# Nanobody mutations at a helical surface of a YdeI/OmpD-associated protein

The nanobody covers a largely helical surface of its target, a bacteriocin-protection protein of the YdeI/OmpD-associated family. On this surface, a nonpolar patch of proline, alanine and leucine lies among lysines and acidic side chains.

Target sequence: MTDKKISTGVVHSVPADLQKALASTPKALAVWEDITPLARNEWLCWIESVKKPETRKLHIKRTRDELIEGKRRPCYWAGCGHR

Starting nanobody: EVQLVESGGGLVQPGGSLTLSCAASGFTVSNYFTAWYRQAPGKKRELVAGISSSGRILYMDSVKGRFTISRDNAKNSVYLQMNSLRAEDTAVYYCAAAETAKSGGRKANAYWGQGTLVTVSS

Folding the sequences together gives this model.
Amino acid sequence: MTDKKISTGVVHSVPADLQKALASTPKALAVWEDITPLARNEWLCWIESVKKPETRKLHIKRTRDELIEGKRRPCYWAGCGHR
Amino acid sequence: EVQLVESGGGLVQPGGSLTLSCAASGFTVSNYFTAWYRQAPGKKRELVAGISSSGRILYMDSVKGRFTISRDNAKNSVYLQMNSLRAEDTAVYYCAAAETAKSGGRKANAYWGQGTLVTVSS
Repeated sequence: MTDKKISTGVVHSVPADLQKALASTPKALAVWEDITPLARNEWLCWIESVKKPETRKLHIKRTRDELIEGKRRPCYWAGCGHR
Repeated sequence: EVQLVESGGGLVQPGGSLTLSCAASGFTVSNYFTAWYRQAPGKKRELVAGISSSGRILYMDSVKGRFTISRDNAKNSVYLQMNSLRAEDTAVYYCAAAETAKSGGRKANAYWGQGTLVTVSS
């Protein structure tokens, strides 16, 4: 691959706004790169299921903050049917 | 007790090459996500390249094909080989390491080096 970017989930790629949030924070990026593709997909589904931009921004911040705390999967409602 | 010490920065002409080194002490680099970041004057610090604890390598688009990150576990060191340097690569380069730990809500720690200046100028 000509571009080696932040790791993706099983179904979802990493959107640009999440990529920027993860790349700015070595702590969050470290956990993101260590978790499974399935776990990444759960975070991505939680973010992508949101329609309102303000809520999406909040979920991205929450993903970064919880990854910094060492949480490997979201503890919230699953929004994706592929679980 | 944890230290990251960068070296290898300097003045180089466009098209030139430099190798940056990051020597780690107080932890084992292969257990950490390690990365190079850079900060140009007046800009936010940005990721350049990284190596995960499992050895997965990533590069930002602006440096792909020109820069190579590597890790030498025996020397507990991370390197950035920079080729085909451009004026836009002028920045302070920082080595960073972050824990890939662990179970149960434990916070990940991150460490930064002091930075090494790379100037690309004719």

Residues are numbered sequentially along each chain, without an antibody numbering scheme. In the starting complex, the binder's framework residues Tyr37, Leu47 and Trp112 together cover target Ala23, Pro26 and Leu29. Of the three complementarity-determining regions (CDRs), CDR1 and CDR2 meet around target Glu33, while CDR3 reaches target Lys27, Asp34, Ile68 and Glu69.

All structures and outcomes here are computational predictions, not measurements. Each trial modifies the best design so far, called the template, and is compared with it.

## A110V

The A110V variant roughly matches the template in predicted binding. Binder Ala110, in CDR3, rests against target Lys27, and valine keeps that contact while extending to target Pro26. The two extra methyl groups appear to fit but bring no clear benefit, so alanine stays.

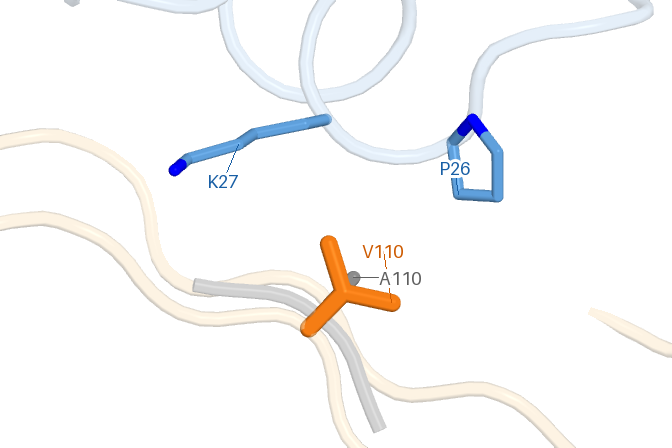
A110V beside target Pro26 and Lys27, with the old side chain in gray, the new one in orange and target residues in blue. Here and below, any dashes link polar atoms that lie close in one sampled model; a bond that most other predictions lack is treated as absent in the text.

## T100K

With T100K, predicted binding holds steady. Threonine and lysine at this CDR3 position both lie against target Asp34. Lysine could in principle pair with the aspartate, but no salt bridge appears in the model, which may explain why the added charge gains nothing. The template is unchanged.

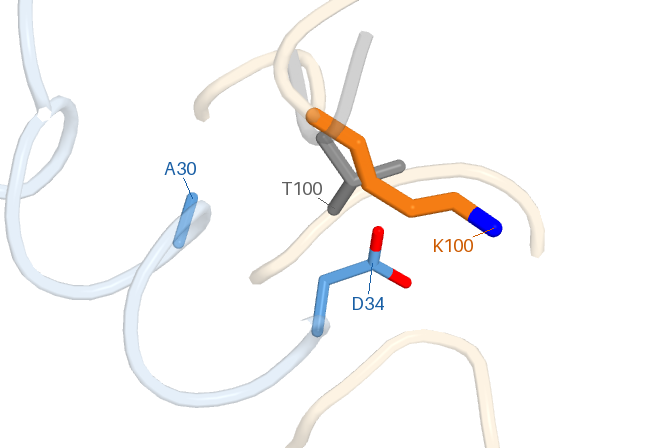
T100K with target Ala30 and Asp34.

## F33L

Between the template and the F33L variant, the better predicted binder is the variant. Leucine in CDR1 touches the same target residues as phenylalanine: Leu29, Ala30 and Glu33. The new contacts arise in CDR3, where binder Ala98 meets target Lys27, the backbone of binder Ala108 hydrogen-bonds to that lysine, and binder Ser103 forms a backbone-to-backbone hydrogen bond with target Gly70. The smaller side chain may let the nanobody settle more closely against the helix. F33L is carried forward.

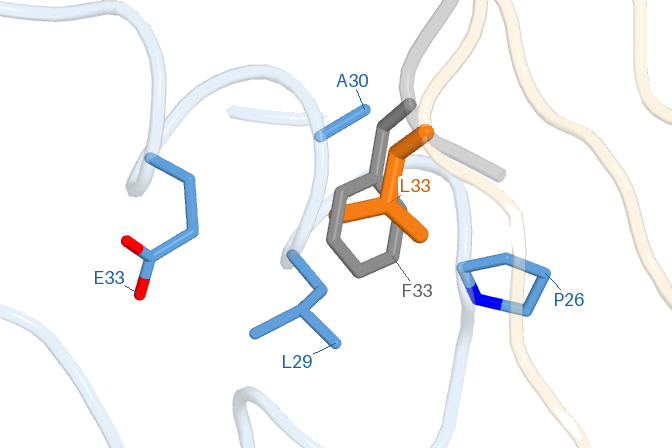
F33L with target Pro26, Leu29, Ala30 and Glu33.

## A98Y

When A98Y is introduced, the modelled complex is far weaker. Binder Ala98, in CDR3, sits against target Pro26 and Lys27, whereas the tyrosine variant cannot be placed reliably on the target. A phenol ring is probably too large for the space that the methyl group occupies. Alanine is retained.

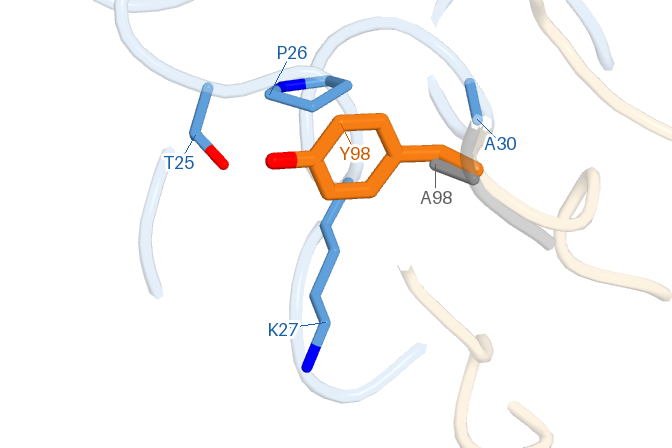
The A98Y variant laid onto the template's pose, with target Thr25, Pro26, Lys27 and Ala30.

## T100E

After T100E, the expected affinity is much lower. In the current template, binder Thr100 contacts target Val31 and Asp34, but with glutamate no dependable binding arrangement emerges. A likely cause is repulsion between the new carboxylate and target Asp34, consistent with the earlier tolerance of a long but positive lysine. The mutation is dropped.

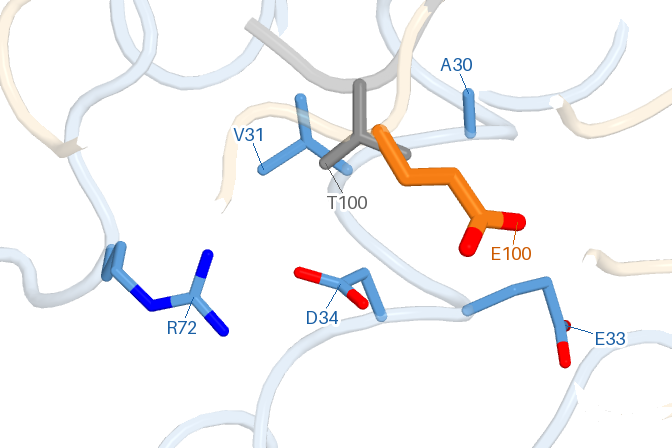
T100E with target Ala30, Val31, Glu33, Asp34 and Arg72.

## K102N

The K102N variant underperforms the template in predicted binding. Binder Lys102, in CDR3, only grazes target Glu69 and Gly70, and asparagine instead brushes target Arg72. Several contacts form elsewhere, including a hydrogen bond from the backbone of binder Ala101 to that arginine. However, binder Ala98, Thr100 and Ser103 lose their respective contacts with target Lys27, Val31 and Gly70. This rearrangement, or the loss of a positive charge near target Glu69, may account for the decline. Lysine stays.

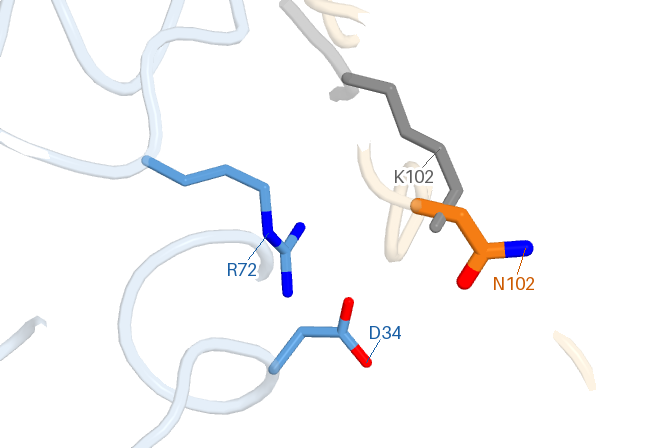
K102N with target Asp34 and Arg72, with the old binder laid onto the new pose.

## T100D

With T100D, predicted binding deteriorates sharply. Where threonine lies against target Val31 and Asp34, aspartate leaves the model without a trustworthy complex. Two acidic side chains of different lengths now behave alike, which points to negative charge near target Asp34 as the problem. The template is unchanged.

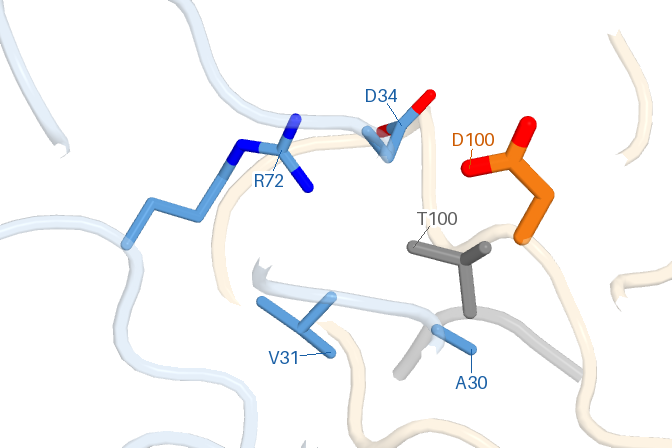
T100D with target Ala30, Val31, Asp34 and Arg72.

## A108V

Neither the template nor the A108V variant is clearly the better predicted binder. Binder Ala108, in CDR3, hydrogen-bonds through its backbone to target Lys27. Valine instead leans on target Lys27 and Ile68 and forms a backbone hydrogen bond with the latter. The nanobody shifts, gaining hydrogen bonds from binder Ala101 and Arg106 but losing contacts at binder Ala98, Thr100 and Ser103. Gains and losses seem to cancel, and alanine is kept.

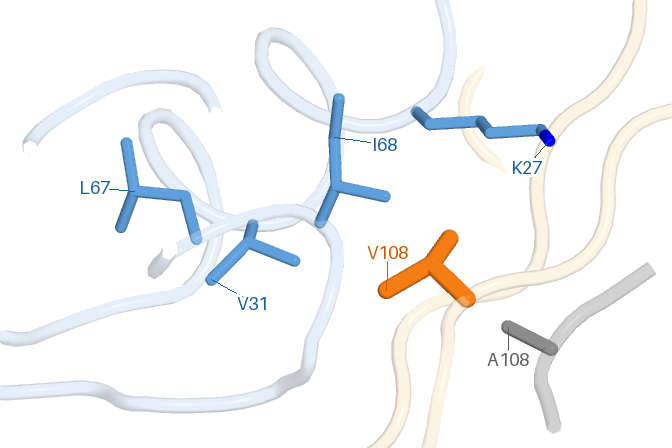
A108V with target Lys27, Val31, Leu67 and Ile68.

## L33W

Introducing L33W makes the computed complex far weaker. Binder Leu33 fits against target Leu29, Ala30 and Glu33, while the tryptophan variant has no well-defined placement. The predicted preference runs from leucine to phenylalanine to tryptophan, suggesting that increasing bulk holds the binder away from the helix. Leucine remains.

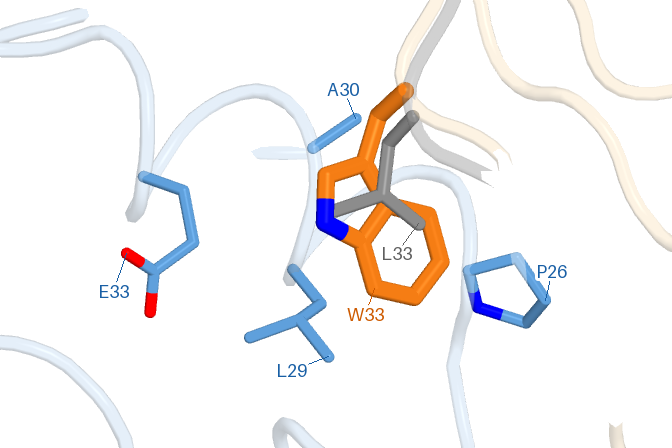
L33W with target Pro26, Leu29, Ala30 and Glu33.

## A98M + S103K

After A98M + S103K, the predicted affinity is much lower. In the template, binder Ala98 touches target Pro26 and Lys27, and binder Ser103 shares a backbone hydrogen bond with target Gly70. The variant's structure is too uncertain to assign new contacts. Crowding by methionine would agree with the A98Y result, but neither mutation is tested alone, so the loss cannot be attributed to either. Both are discarded.

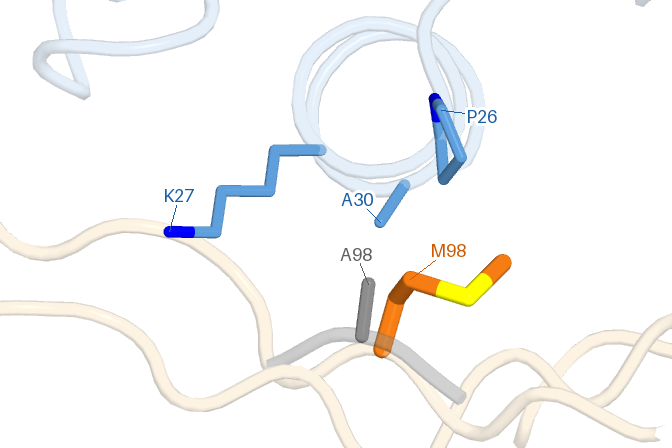
A98M with target Pro26, Lys27 and Ala30.

## A98V

The A98V variant is about level with the template in predicted binding. Valine preserves the contacts with target Pro26 and Lys27 and adds target Ala30, while the hydrogen bond between binder Ser103 and target Gly70 disappears. The site appears to accept a modest increase in size without rewarding it, so alanine stays.

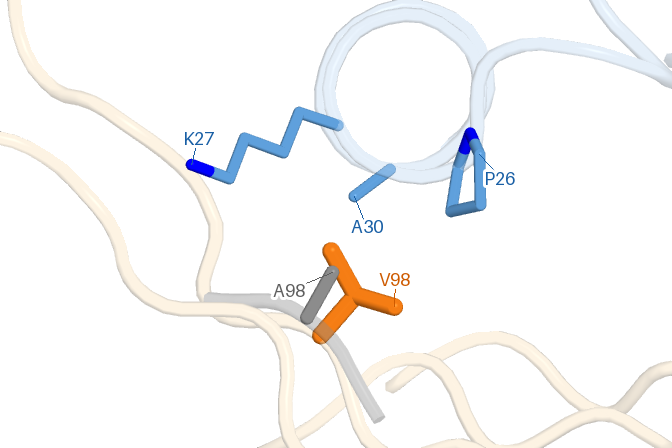
A98V with target Pro26, Lys27 and Ala30.

## T100H

With T100H, predicted binding deteriorates. Histidine still touches target Asp34 but exchanges threonine's contact with target Val31 for one with Ala30. The nanobody moves, bringing binder Ala96 onto target Pro26 while binder Ala98 and Ser103 lose their interactions with target Lys27 and Gly70. The rigid ring may be harder to accommodate than compact threonine or flexible lysine. The mutation is not kept.

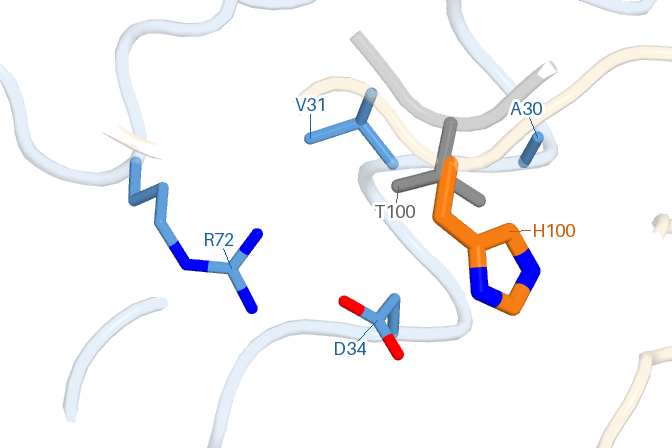
T100H with target Ala30, Val31, Asp34 and Arg72.

## A110W

Between the template and the A110W variant, the template is by far the better predicted binder. Tryptophan, like alanine, contacts target Lys27 and finds no additional partner. Meanwhile, the backbones of binder Ser103 and Ala108 lose their hydrogen bonds to target Gly70 and Lys27. Since valine is tolerated here, the much larger indole probably disturbs how CDR3 lies on the target. Alanine is retained.

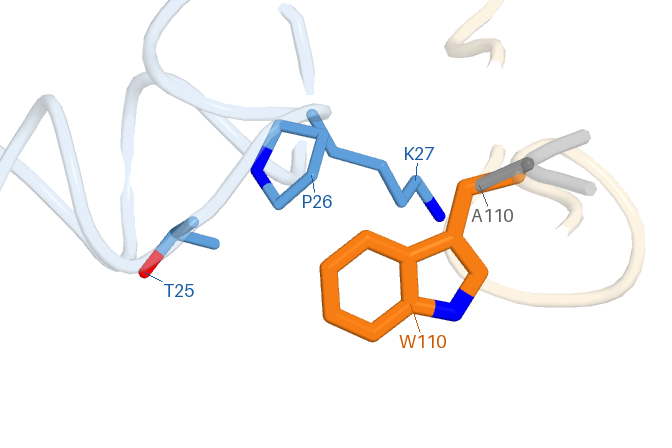
A110W with target Thr25, Pro26 and Lys27.

## T100V

When T100V is introduced, the modelled complex is tighter. Valine keeps threonine's contacts with target Val31 and Asp34 and adds target Ala30, although binder Ser103 loses its hydrogen bond to target Gly70. Valine has nearly the same branched shape as threonine, with a methyl group in place of the hydroxyl. That likely suits the nonpolar Ala30 and Val31 of the target without demanding more room. T100V joins F33L in the template.

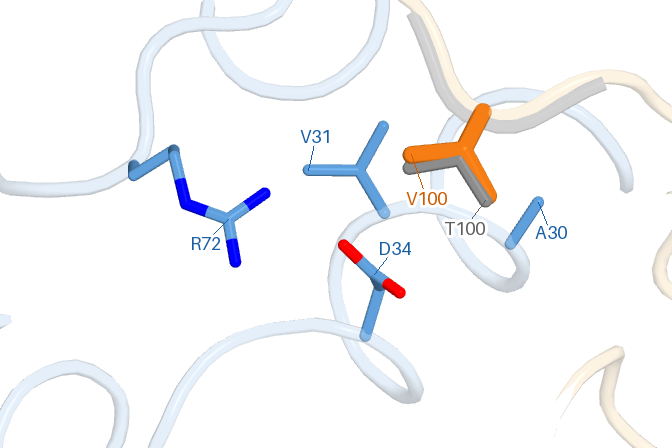
T100V with target Ala30, Val31, Asp34 and Arg72.

## S53P

After S53P, the expected affinity is about the same. Binder Ser53, in CDR2, makes only a glancing contact with target Asp34, and proline has no consistent partner on the target. The position seems to contribute little to the interface, and serine stays.

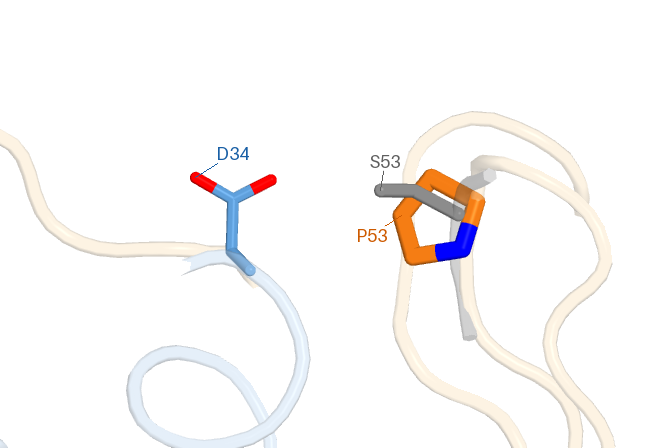
S53P with target Asp34.

## I57T + S103Y

The I57T + S103Y variant outperforms the template in predicted binding. In CDR2, binder Ile57 just reaches target Lys4, and threonine makes no persistent contact. In CDR3, binder Ser103 only skims target Glu69, Gly70 and Lys71, whereas tyrosine lies against these residues and also reaches target His82. A salt bridge appears between binder Asp61 and target Lys5 as well. The broad aromatic ring is a plausible source of the gain, but its effect cannot be separated from that of I57T. Both mutations are carried forward.

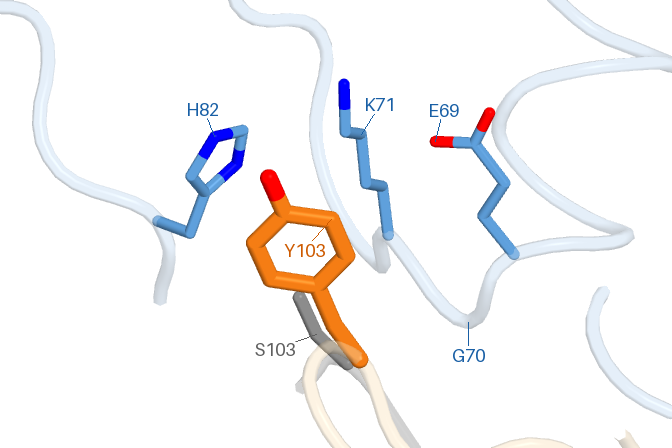
S103Y with target Glu69, Gly70, Lys71 and His82.

## F33L + I57T + T100V + S103Y

The best design overall combines these four mutations. It is predicted to bind far better than the starting nanobody, and its interface is modelled with confidence.

Final nanobody: EVQLVESGGGLVQPGGSLTLSCAASGFTVSNYLTAWYRQAPGKKRELVAGISSSGRTLYMDSVKGRFTISRDNAKNSVYLQMNSLRAEDTAVYYCAAAEVAKYGGRKANAYWGQGTLVTVSS

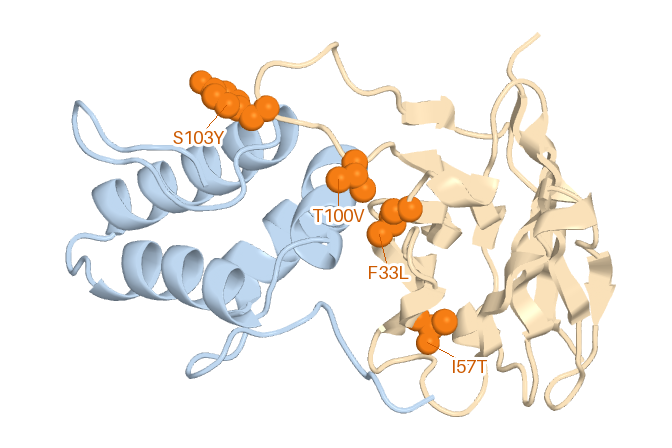
The final complex, with the target in pale blue, the binder in pale orange and the side chains of F33L + I57T + T100V + S103Y as orange spheres.

## What the predictions favor

The predictions favor compact, nonpolar side chains against the target helix from Pro26 to Asp34. Leucine is the best residue tried at binder position 33, and valine at position 100. Alanine suffices at positions 98 and 110, where valine is also tolerated. Around this core, binder Tyr37, Leu47 and Trp112 cover target Ala23 and Pro26, while binder Arg56 and Asp61 form salt bridges with target Glu33 and Lys5, although no trial tests those binder positions.

Larger side chains find room near target Glu69 to Lys71. Lysine is preferred to asparagine at binder position 102, and tyrosine at position 103 is favored in combination with threonine at 57. The changes to avoid are negative charge or histidine at position 100, tryptophan at 33 or 110, and tyrosine, or possibly any bulky residue, at 98.